# Reshaping an antibody against a rubrerythrin helical face

The antibody Fv in this study covered a largely hydrophobic, helical surface of a rubrerythrin diiron-binding domain-containing protein from Lachnospiraceae. All structures and binding outcomes described here are computed predictions, with no laboratory measurement behind them.

Target sequence: MTEEIKNIFMEAQKGELDAVIMYNMLADAMGSENKEIAESLRKIAKDEGKHAAIFKKLTGEAVVPDDAQAKYVCGLLPAIGAKTLFANMAKGEYDSIEKFKGLQDEYPELRVIVEDEPKHGDALIKMSEITG

Starting antibody: VH: EVQLVQSGAEVKKPGESLKISCKGSGYIPFDPLRGWVRQMPGKGLEWMGYIVIFWDLTRYSEKFKVQVTISADKSISTAYLQWSSLKASDTAMYYCARPPGFSKFDDERDVWGQGTLVTVSS VL: DIVMTQTPLSLSVTPGQPASISCRSSQSLVSSFGKTYLHWYLQKPGQSPQLLIYEVSNRDSGVPDRFSGSGSGTDFTLKISRVEAEDVGVYYCMQQTEDSFTFGQGTKVEIK

Computed backbone of the complex, before any changes:
């Protein structure tokens, strides 16, 4: 594993762990009135945790997550609304796999991640349409 | 502690361009939103629009949608309000603001800049 | 845009007496997830606006308990139980929806 690829995986590992915090915090913010959306957000959080474990196994190193992204994204909710928030988050999910382009043959563990992230994007688009 | 610091007062003539700034001081890695509010002399507050700097997402109130451009430079945490051709009716105090966010998060209170007075006269 | 209508536009109040300001929206302010982002601001003479009440009824930090907010849907009220000299200024309601933000016209409060 080259130093460049290891750095990509270390950054991705932190990104996945930060996303676990974000999706769970956002699910909490949806409250009891939006149980279906909250459940879907927690399901995505669970998948992001599985992805973080894959990266940890590949790098052999742990990273420390933080809640900065979670606070930022949840802080936008009352200002831009759920429809706009979820639509922009979906773009992030679709774009997240670009950095793994050309790496899946050498690192087949990435295939589940590359398959999951567009499904998370699709789920966020559905959430955006439900709230609109 | 976040503060919004605006550029200084401007005295301009009709037809001139102008770009005023609103810089976030105390660095925030994820700067959530900057809005612009107009207050004409002796008048109330008017919301103009906002930018979500991280997503380069802008929204304008219908009144201002074609009258101004809102933009940002993410690298210096600075939002801008810009006119291509000022009118005398643009004479006003302009505030930048971050409205209240999600109340459970300790740094999500609203924040207002000090204001930028723009005077447009012949 | 949602139109916010305040009444009255001006109040002259004897110190120690109550004051009440009404704010009505042209459509419901309840968001798709059940929150109502209706806020109240005070602009004291020569100052930037400052938040008093957020999300209908929650006082911002440091705001005296003589200020209270209430309402739902389209009709909202700010009450000052006993007006003091420091309460002079212009009060604005403001709504936050995903489409736009708008202020009411303002209510000027003076001591008589």
């Amino acid at each position: 594993m080259t130093e460049e690829i290891k750095n990509i995986f270390m950054e991705a590992q932190k990104g996945e762990l930060d996303a676990v915090i974000m999706y769970n915090m956002l699910a909490d913010a949806m409250g009891s009135e939006n149980k279906e959306i909250a459940e879907s957000l927690r399901k995505i959080a669970k998948d992001e945790g599985k992805h973080a474990a894959i990266f940890k196994k590949l790098t052999g190193e742990a990273v420390v997550p933080d809640d900065a992204q979670a606070k930022y994204v949840c802080g936008l909710l009352p200002a831009i609304g759920a429809k706009t928030l979820f639509a922009n988050m979906a773009k992030g999910e679709y774009d997240s796999i670009e950095k793994f382009k050309g790496l899946q043959d050498e690192y087949p563990e990435l295939r589940v991640i590359v398959e999951d992230e567009p499904k998370h994007g699709d789920a966020l688009i559905k959430m955006s349409e439900i709230t609109g | 502690e976040v503060q919004l610091v605006q550029s200084g007062a401007e005295v301009k003539k009709p037809g001139e361009s102008l770009k005023i700034s609103c810089k976030g001081s105390g660095y925030i890695p994820f700067d959530p939103l900057r809005g612009w509010v107009r207050q004409m002399p002796g008048k109330g507050l008017e919301w103009m629009g906002y930018i979500v700097i991280f997503w380069d997402l802008t929204r304008y109130s219908e009144k201002f949608k074609v009258q101004v451009t809102i933009s940002a430079d993410k690298s210096i945490s600075t939002a801008y309000l810009q006119w291509s051709s000022l009118k005398a009716s643009d004479t006003a105090m302009y505030y930048c603001a971050r409205p209240p966010g999600f109340s459970k998060f300790d740094d999500e209170r609203d924040v207002w800049g000090q204001g930028t007075l723009v005077t447009v006269s012949s | 845009d949602i139109v916010m209508t305040q009444t009255p536009l001006s109040l002259s109040v004897t110190p120690g007496q109550p004051a009440s300001i009404s704010c009505r929206s042209s459509q419901s302010l309840v968001s798709s997830f059940g929150k109502t982002y209706l806020h109240w601001y005070l602009q004291k003479p020569g100052q930037s606006p400052q938040l008093l009440i957020y999300e209908v009824s929650n006082r911002d930090s440091g705001v005296p308990d003589r200020f209270s907010g209430s309402g739902s849907g389209t009709d909202f009220t700010l009450k000052i139980s006993r007006v003091e000299a420091e309460d002079v200024g212009v009060y604005y309601c403001m709504q936050q929806t995903e489409d736009s933000f708008t202020f009411g016209q303002g209510t000027k409060v003076e001591i008589k």

Residues are numbered sequentially along each chain, not by an antibody scheme. At the start, CDR-H1 lay against target Y72, CDR-H2 covered the patch around target L76, I80 and L85, and CDR-H3 reached target M25, A29 and C74. The light chain sat by target P78. Each variant was compared with the parent sequence, meaning the best design up to that point.

## Around target Y72 and G75

Heavy-chain F54Y, in CDR-H2, left predicted binding about the same and was not kept. Either ring rested against target Y72, suggesting that the extra hydroxyl was tolerated but added little. A new hydrogen bond from heavy-chain R59 to the target I80 backbone brought no evident benefit.

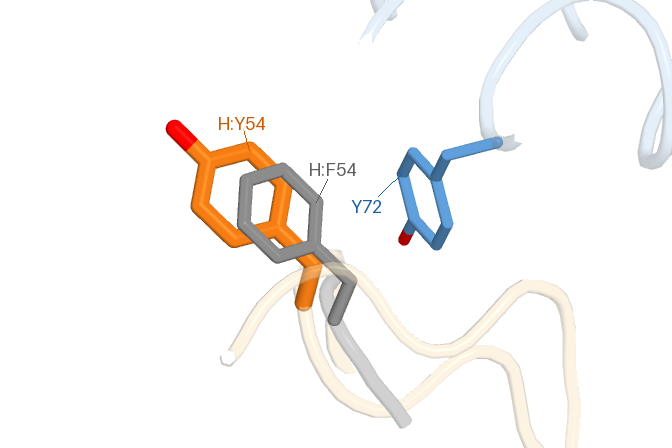
Heavy-chain F54Y beside target Y72, with the old side chain gray, the new one orange and the target blue. Each close-up shows one of several predicted models, with close polar atoms joined by dashes; the text follows the consensus of the predictions, so the two can differ.

Pairing heavy-chain P32F with light-chain F33T was also predicted to be neutral, so the parent sequence stood. Phenylalanine met target Y72 as proline had. In CDR-L1, the smaller threonine kept target L77 but lost A82, while the backbone of light-chain S32 gained a hydrogen bond to target N34, possibly offsetting that loss.

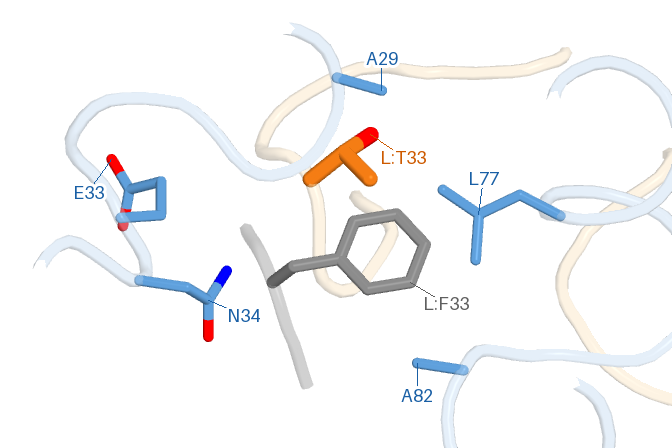
Light-chain F33T with target N34, L77 and A82.

Heavy-chain G101L with light-chain Y37F gave a large predicted gain, and this variant became the parent sequence. The CDR-H3 glycine had only grazed target G75 and P78, whereas leucine settled against Y72 and G75. Light-chain position 37 held target P78 with or without its hydroxyl. Heavy-chain F102 gained a backbone-to-backbone hydrogen bond with target G75, and heavy-chain L33 and F105 reached target L76 and A29, respectively, although heavy-chain F54 left target Y72. Leucine plausibly filled the space over a target glycine, which has no side chain, but neither swap was tested alone.

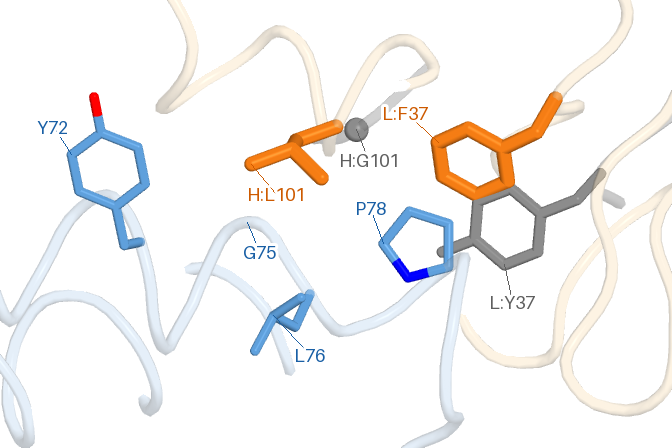
Heavy-chain G101L and light-chain Y37F with target Y72, G75, L76 and P78.

## The aromatic contacts of the heavy-chain loops

A large predicted loss followed heavy-chain W55S, which was discarded. This CDR-H2 tryptophan had spanned target L76, I80, L85, N88 and M89. With serine, the antibody could not be placed reliably on the target, probably because a small polar group cannot cover so broad and greasy a patch.

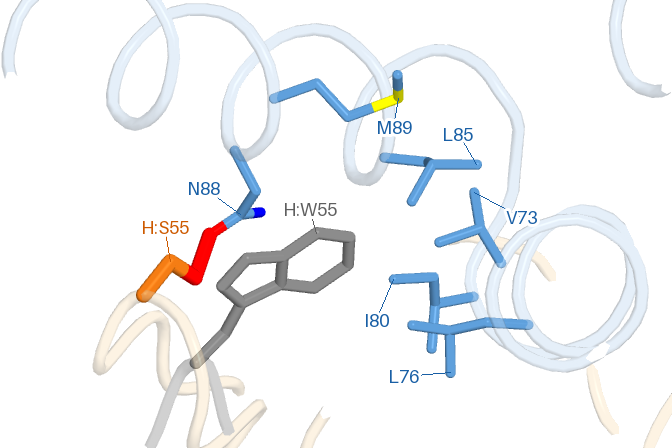
Heavy-chain W55S with target L76, I80, L85, N88 and M89.

Heavy-chain F30D plus light-chain F37L was expected to hurt binding and was dropped. The CDR-H1 phenylalanine had lain across target Q69, Y72 and V73, while aspartate merely brushed Y72. The light-chain leucine still met target P78, but the salt bridge between heavy-chain D107 and target K71 disappeared. Trading a ring for a short, charged side chain was a likely cost, though both swaps may have contributed.

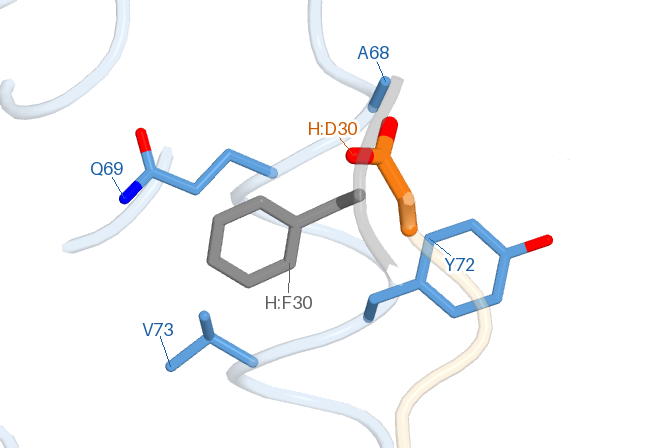
Heavy-chain F30D with target A68, Q69, Y72 and V73.

Combining heavy-chain F30Y and K104L produced a predicted loss, leaving the parent sequence in place. Tyrosine retained target Y72 but not Q69 or V73. The CDR-H3 leucine made firmer contact with target A29 than lysine had, yet heavy-chain F105 lost that residue, and heavy-chain F102 lost both target P78 and its hydrogen bond to G75. One new contact apparently came at the expense of its neighbours.

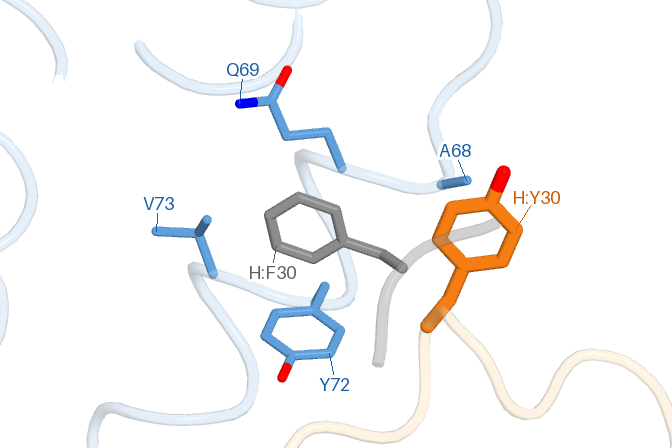
Heavy-chain F30Y with target A68, Q69, Y72 and V73.

On its own, heavy-chain F105T was expected to hurt and was not adopted. The CDR-H3 ring had nestled among target M25, A29, K71, C74 and G75, but threonine only skimmed K71. The hydrogen bond to target G75 and the salt bridge to K71 also went, suggesting that the ring both filled this site and steadied its loop.

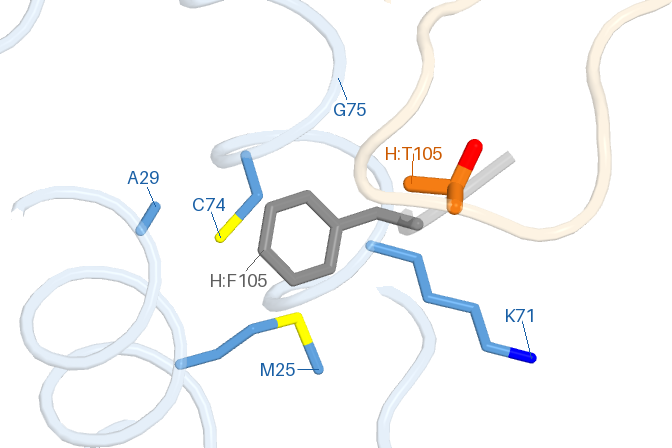
Heavy-chain F105T with target M25, A29, K71, C74 and G75.

## Along target L76 to I80

A variant carrying heavy-chain Y50P and K104R with light-chain T97N and F101M showed a predicted loss and was set aside. Heavy-chain Y50 had leaned on target I80 and hydrogen-bonded to the A79 backbone, and light-chain F101 had covered target A79. Neither replacement kept a stable contact. The arginine reached target D28, while the asparagine remained peripheral. Uncovering target A79 and I80 may explain the result, though the swaps cannot be separated.

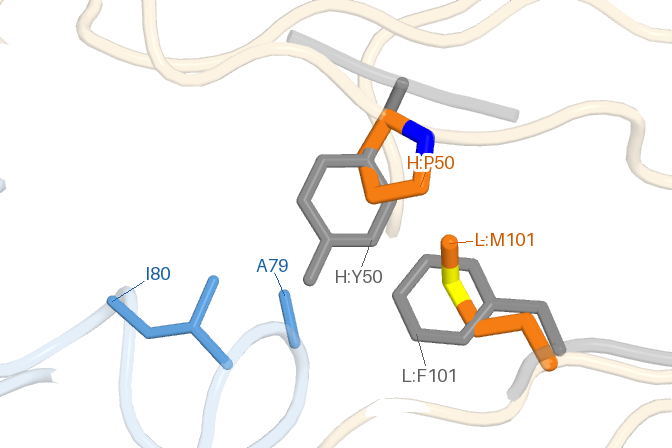
Heavy-chain Y50P and light-chain F101M with target A79 and I80.

Heavy-chain I28W together with V52N was expected to hurt greatly and was rejected. The CDR-H1 isoleucine had made no lasting target contact, whereas the CDR-H2 valine had sat against target L76. A polar amide beside that leucine could be costly, as could added bulk in CDR-H1, but the modelled complex was too uncertain to tell.

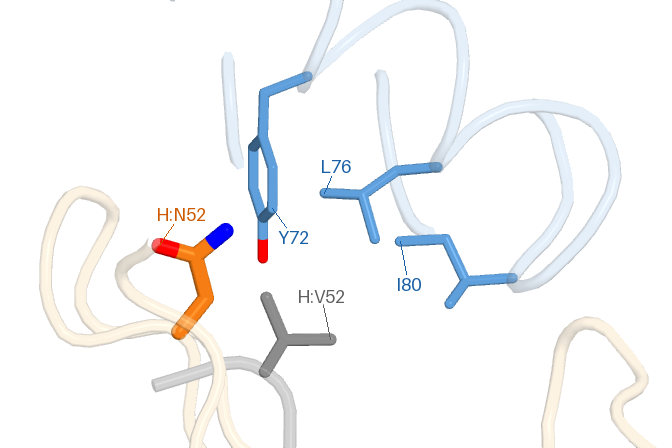
Heavy-chain V52N with target Y72, L76 and I80.

## The patches at target K71 and L85

Heavy-chain F105Y brought a predicted gain and entered the parent sequence. Tyrosine kept target M25, K71, C74 and G75 while losing A29. Heavy-chain L101 gained target L76 and light-chain F33 gained target P78, although heavy-chain Y50 lost its hydrogen bond. The new hydroxyl showed no hydrogen bond to the target, so the contacts did not fully explain the gain. A subtle reseating of the loop is one possibility.

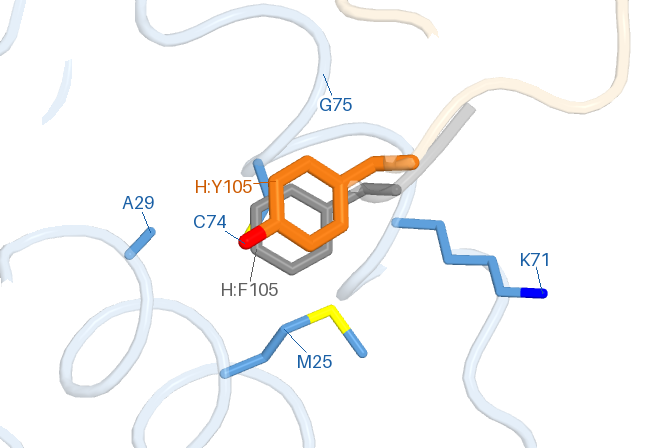
Heavy-chain F105Y with target M25, A29, K71, C74 and G75.

Heavy-chain D31W, R59H and Y105H, joined by light-chain F37Y, led to a large predicted loss, and none was retained. Histidine at heavy-chain 59 lost arginine's hydrogen bonds to target T84 and the I80 backbone, perhaps for lack of reach. At heavy-chain 105, histidine kept only target K71. The tryptophan found no steady partner, and the light-chain tyrosine stayed on target P78. The whole antibody also shifted, further obscuring each swap's share.

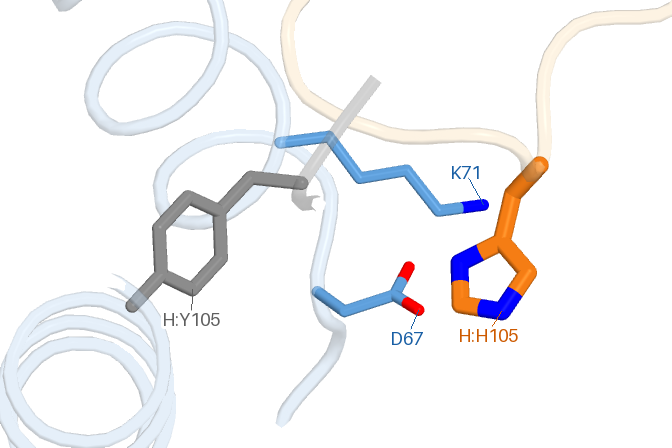
Heavy-chain Y105H with target D67 and K71, the old binder overlaid on the new pose.

For heavy-chain P32T with Y105W, the prediction was a large loss, so the parent sequence stayed. Threonine preserved the contact with target Y72, and tryptophan exchanged target G75 for A29. Heavy-chain R59, heavy-chain L101 and light-chain F33 lost their close fit against target I80, L76 and P78, respectively. The bigger ring may have displaced its neighbours, or removing proline may have loosened CDR-H1.

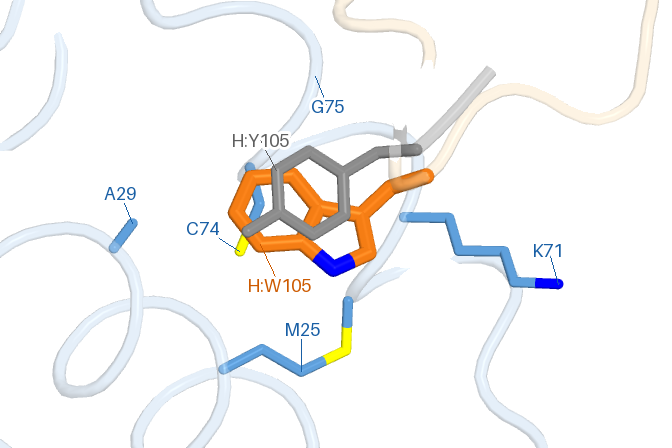
Heavy-chain Y105W with target M25, A29, K71, C74 and G75.

Swapping in heavy-chain W55N and D107Q was expected to hurt severely, and the pair was discarded. The tryptophan had covered target V73, I80, L85, N88 and M89, while the aspartate by now only brushed target K71. No dependable binding arrangement emerged. The resemblance to heavy-chain W55S pointed to the missing indole ring, without ruling out the second swap.

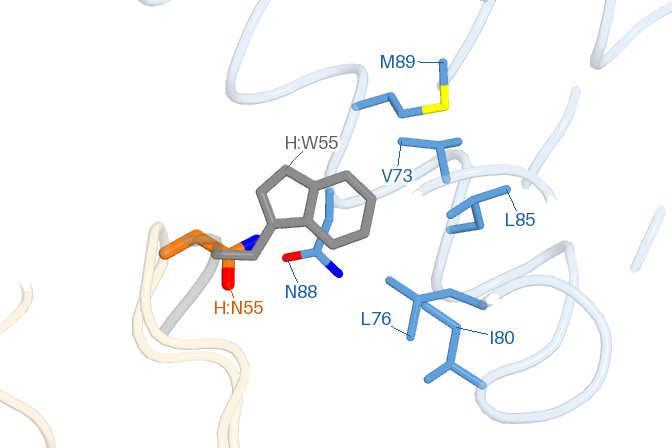
Heavy-chain W55N with target V73, I80, L85, N88 and M89, the variant overlaid on the earlier pose.

## The flanks at target Q69 and P78

Heavy-chain F30Y with the reversion Y105F gave a large predicted loss and was not kept. Either ring at heavy-chain 30 met target A68, Q69 and Y72. The restored phenylalanine regained target A29 but lost K71 and G75, and heavy-chain L101 left target L76. This agreed with the earlier preference for tyrosine at heavy-chain 105.

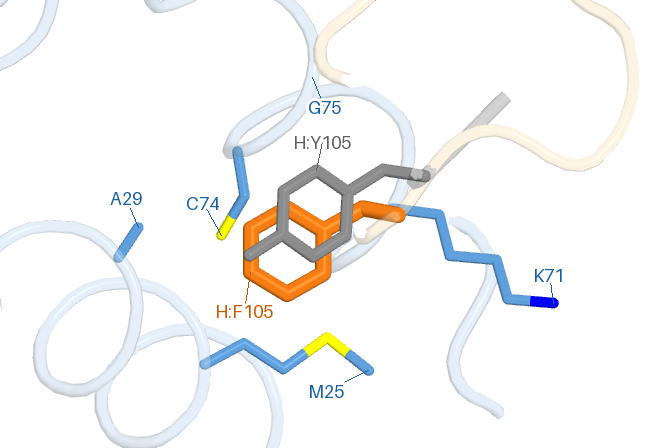
Heavy-chain Y105F with target M25, A29, K71, C74 and G75.

Heavy-chain F30Y alone was expected to hurt, and the parent sequence again stood. The ring's partners were unchanged, but heavy-chain L101 lost target L76 and heavy-chain Y105 traded target G75 for A29. The local contacts did not explain the cost, which may have been indirect.

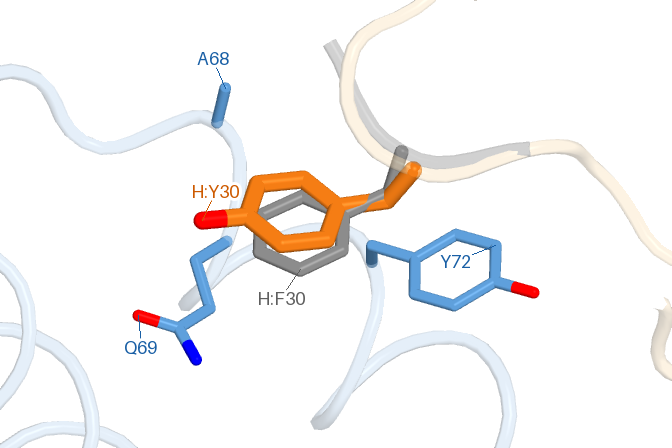
Heavy-chain F30Y with target A68, Q69 and Y72.

Heavy-chain F30Y and F102W, combined with light-chain S32K and F33Y, were expected to help, and all were carried forward. The tryptophan bridged target A29 and P78, giving up phenylalanine's contact and backbone hydrogen bond with G75. The lysine lightly touched target T131, and both new tyrosines kept their predecessors' partners. Heavy-chain L101 and Y105 changed contacts as they had with F30Y alone. Since that swap had been unfavorable by itself, the benefit presumably depended on one or more of the others.

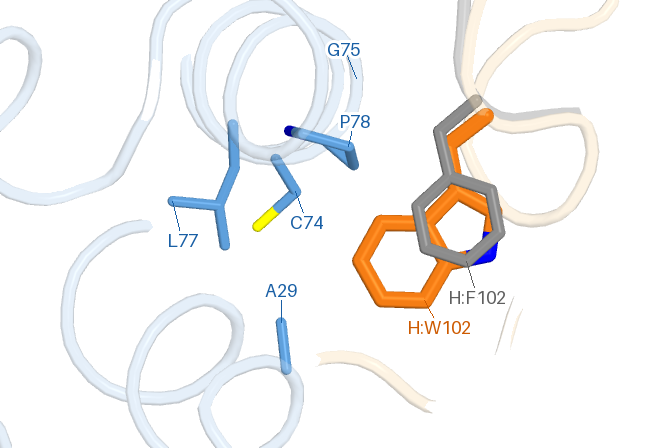
Heavy-chain F102W with target A29, C74, G75, L77 and P78.

## The interface as a whole

That variant was the best overall, with a confidently modelled interface and a large predicted gain over the start. It carried heavy-chain F30Y, G101L, F102W and F105Y, and light-chain S32K, F33Y and Y37F.

Final antibody: VH: EVQLVQSGAEVKKPGESLKISCKGSGYIPYDPLRGWVRQMPGKGLEWMGYIVIFWDLTRYSEKFKVQVTISADKSISTAYLQWSSLKASDTAMYYCARPPLWSKYDDERDVWGQGTLVTVSS VL: DIVMTQTPLSLSVTPGQPASISCRSSQSLVSKYGKTFLHWYLQKPGQSPQLLIYEVSNRDSGVPDRFSGSGSGTDFTLKISRVEAEDVGVYYCMQQTEDSFTFGQGTKVEIK

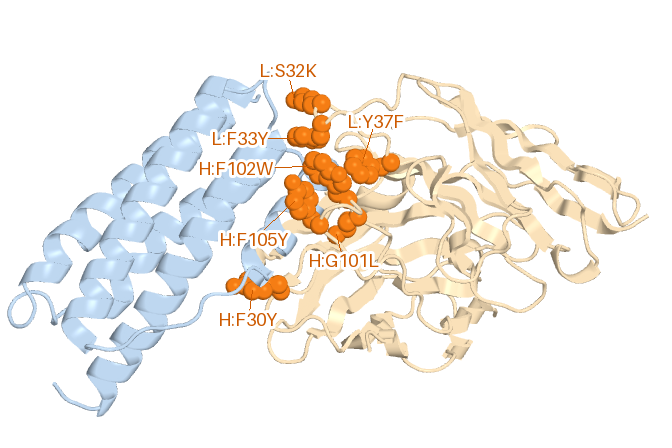
The final complex, with the target pale blue, the binder pale orange and side chains that differ from the start as orange spheres.

The predictions favored broad hydrophobic and aromatic coverage of these helices. The clearest preferences were tryptophan at heavy-chain 55, over target I80, L85, N88 and M89, and tyrosine at heavy-chain 105, against target M25, K71 and C74. Leucine at heavy-chain 101 over target G75, along with heavy-chain W102 and light-chain F37 around target P78, had support only in combinations. Heavy-chain 30 suited an aromatic ring, with phenylalanine preferred in the direct comparison.

Less directly, the predictions favored keeping heavy-chain Y50 and V52 and light-chain F101 along target L76 to I80, with heavy-chain R59 supplying hydrogen bonds. They argued against replacing the contact rings with small or charged side chains, and against assuming that a larger ring always fits better.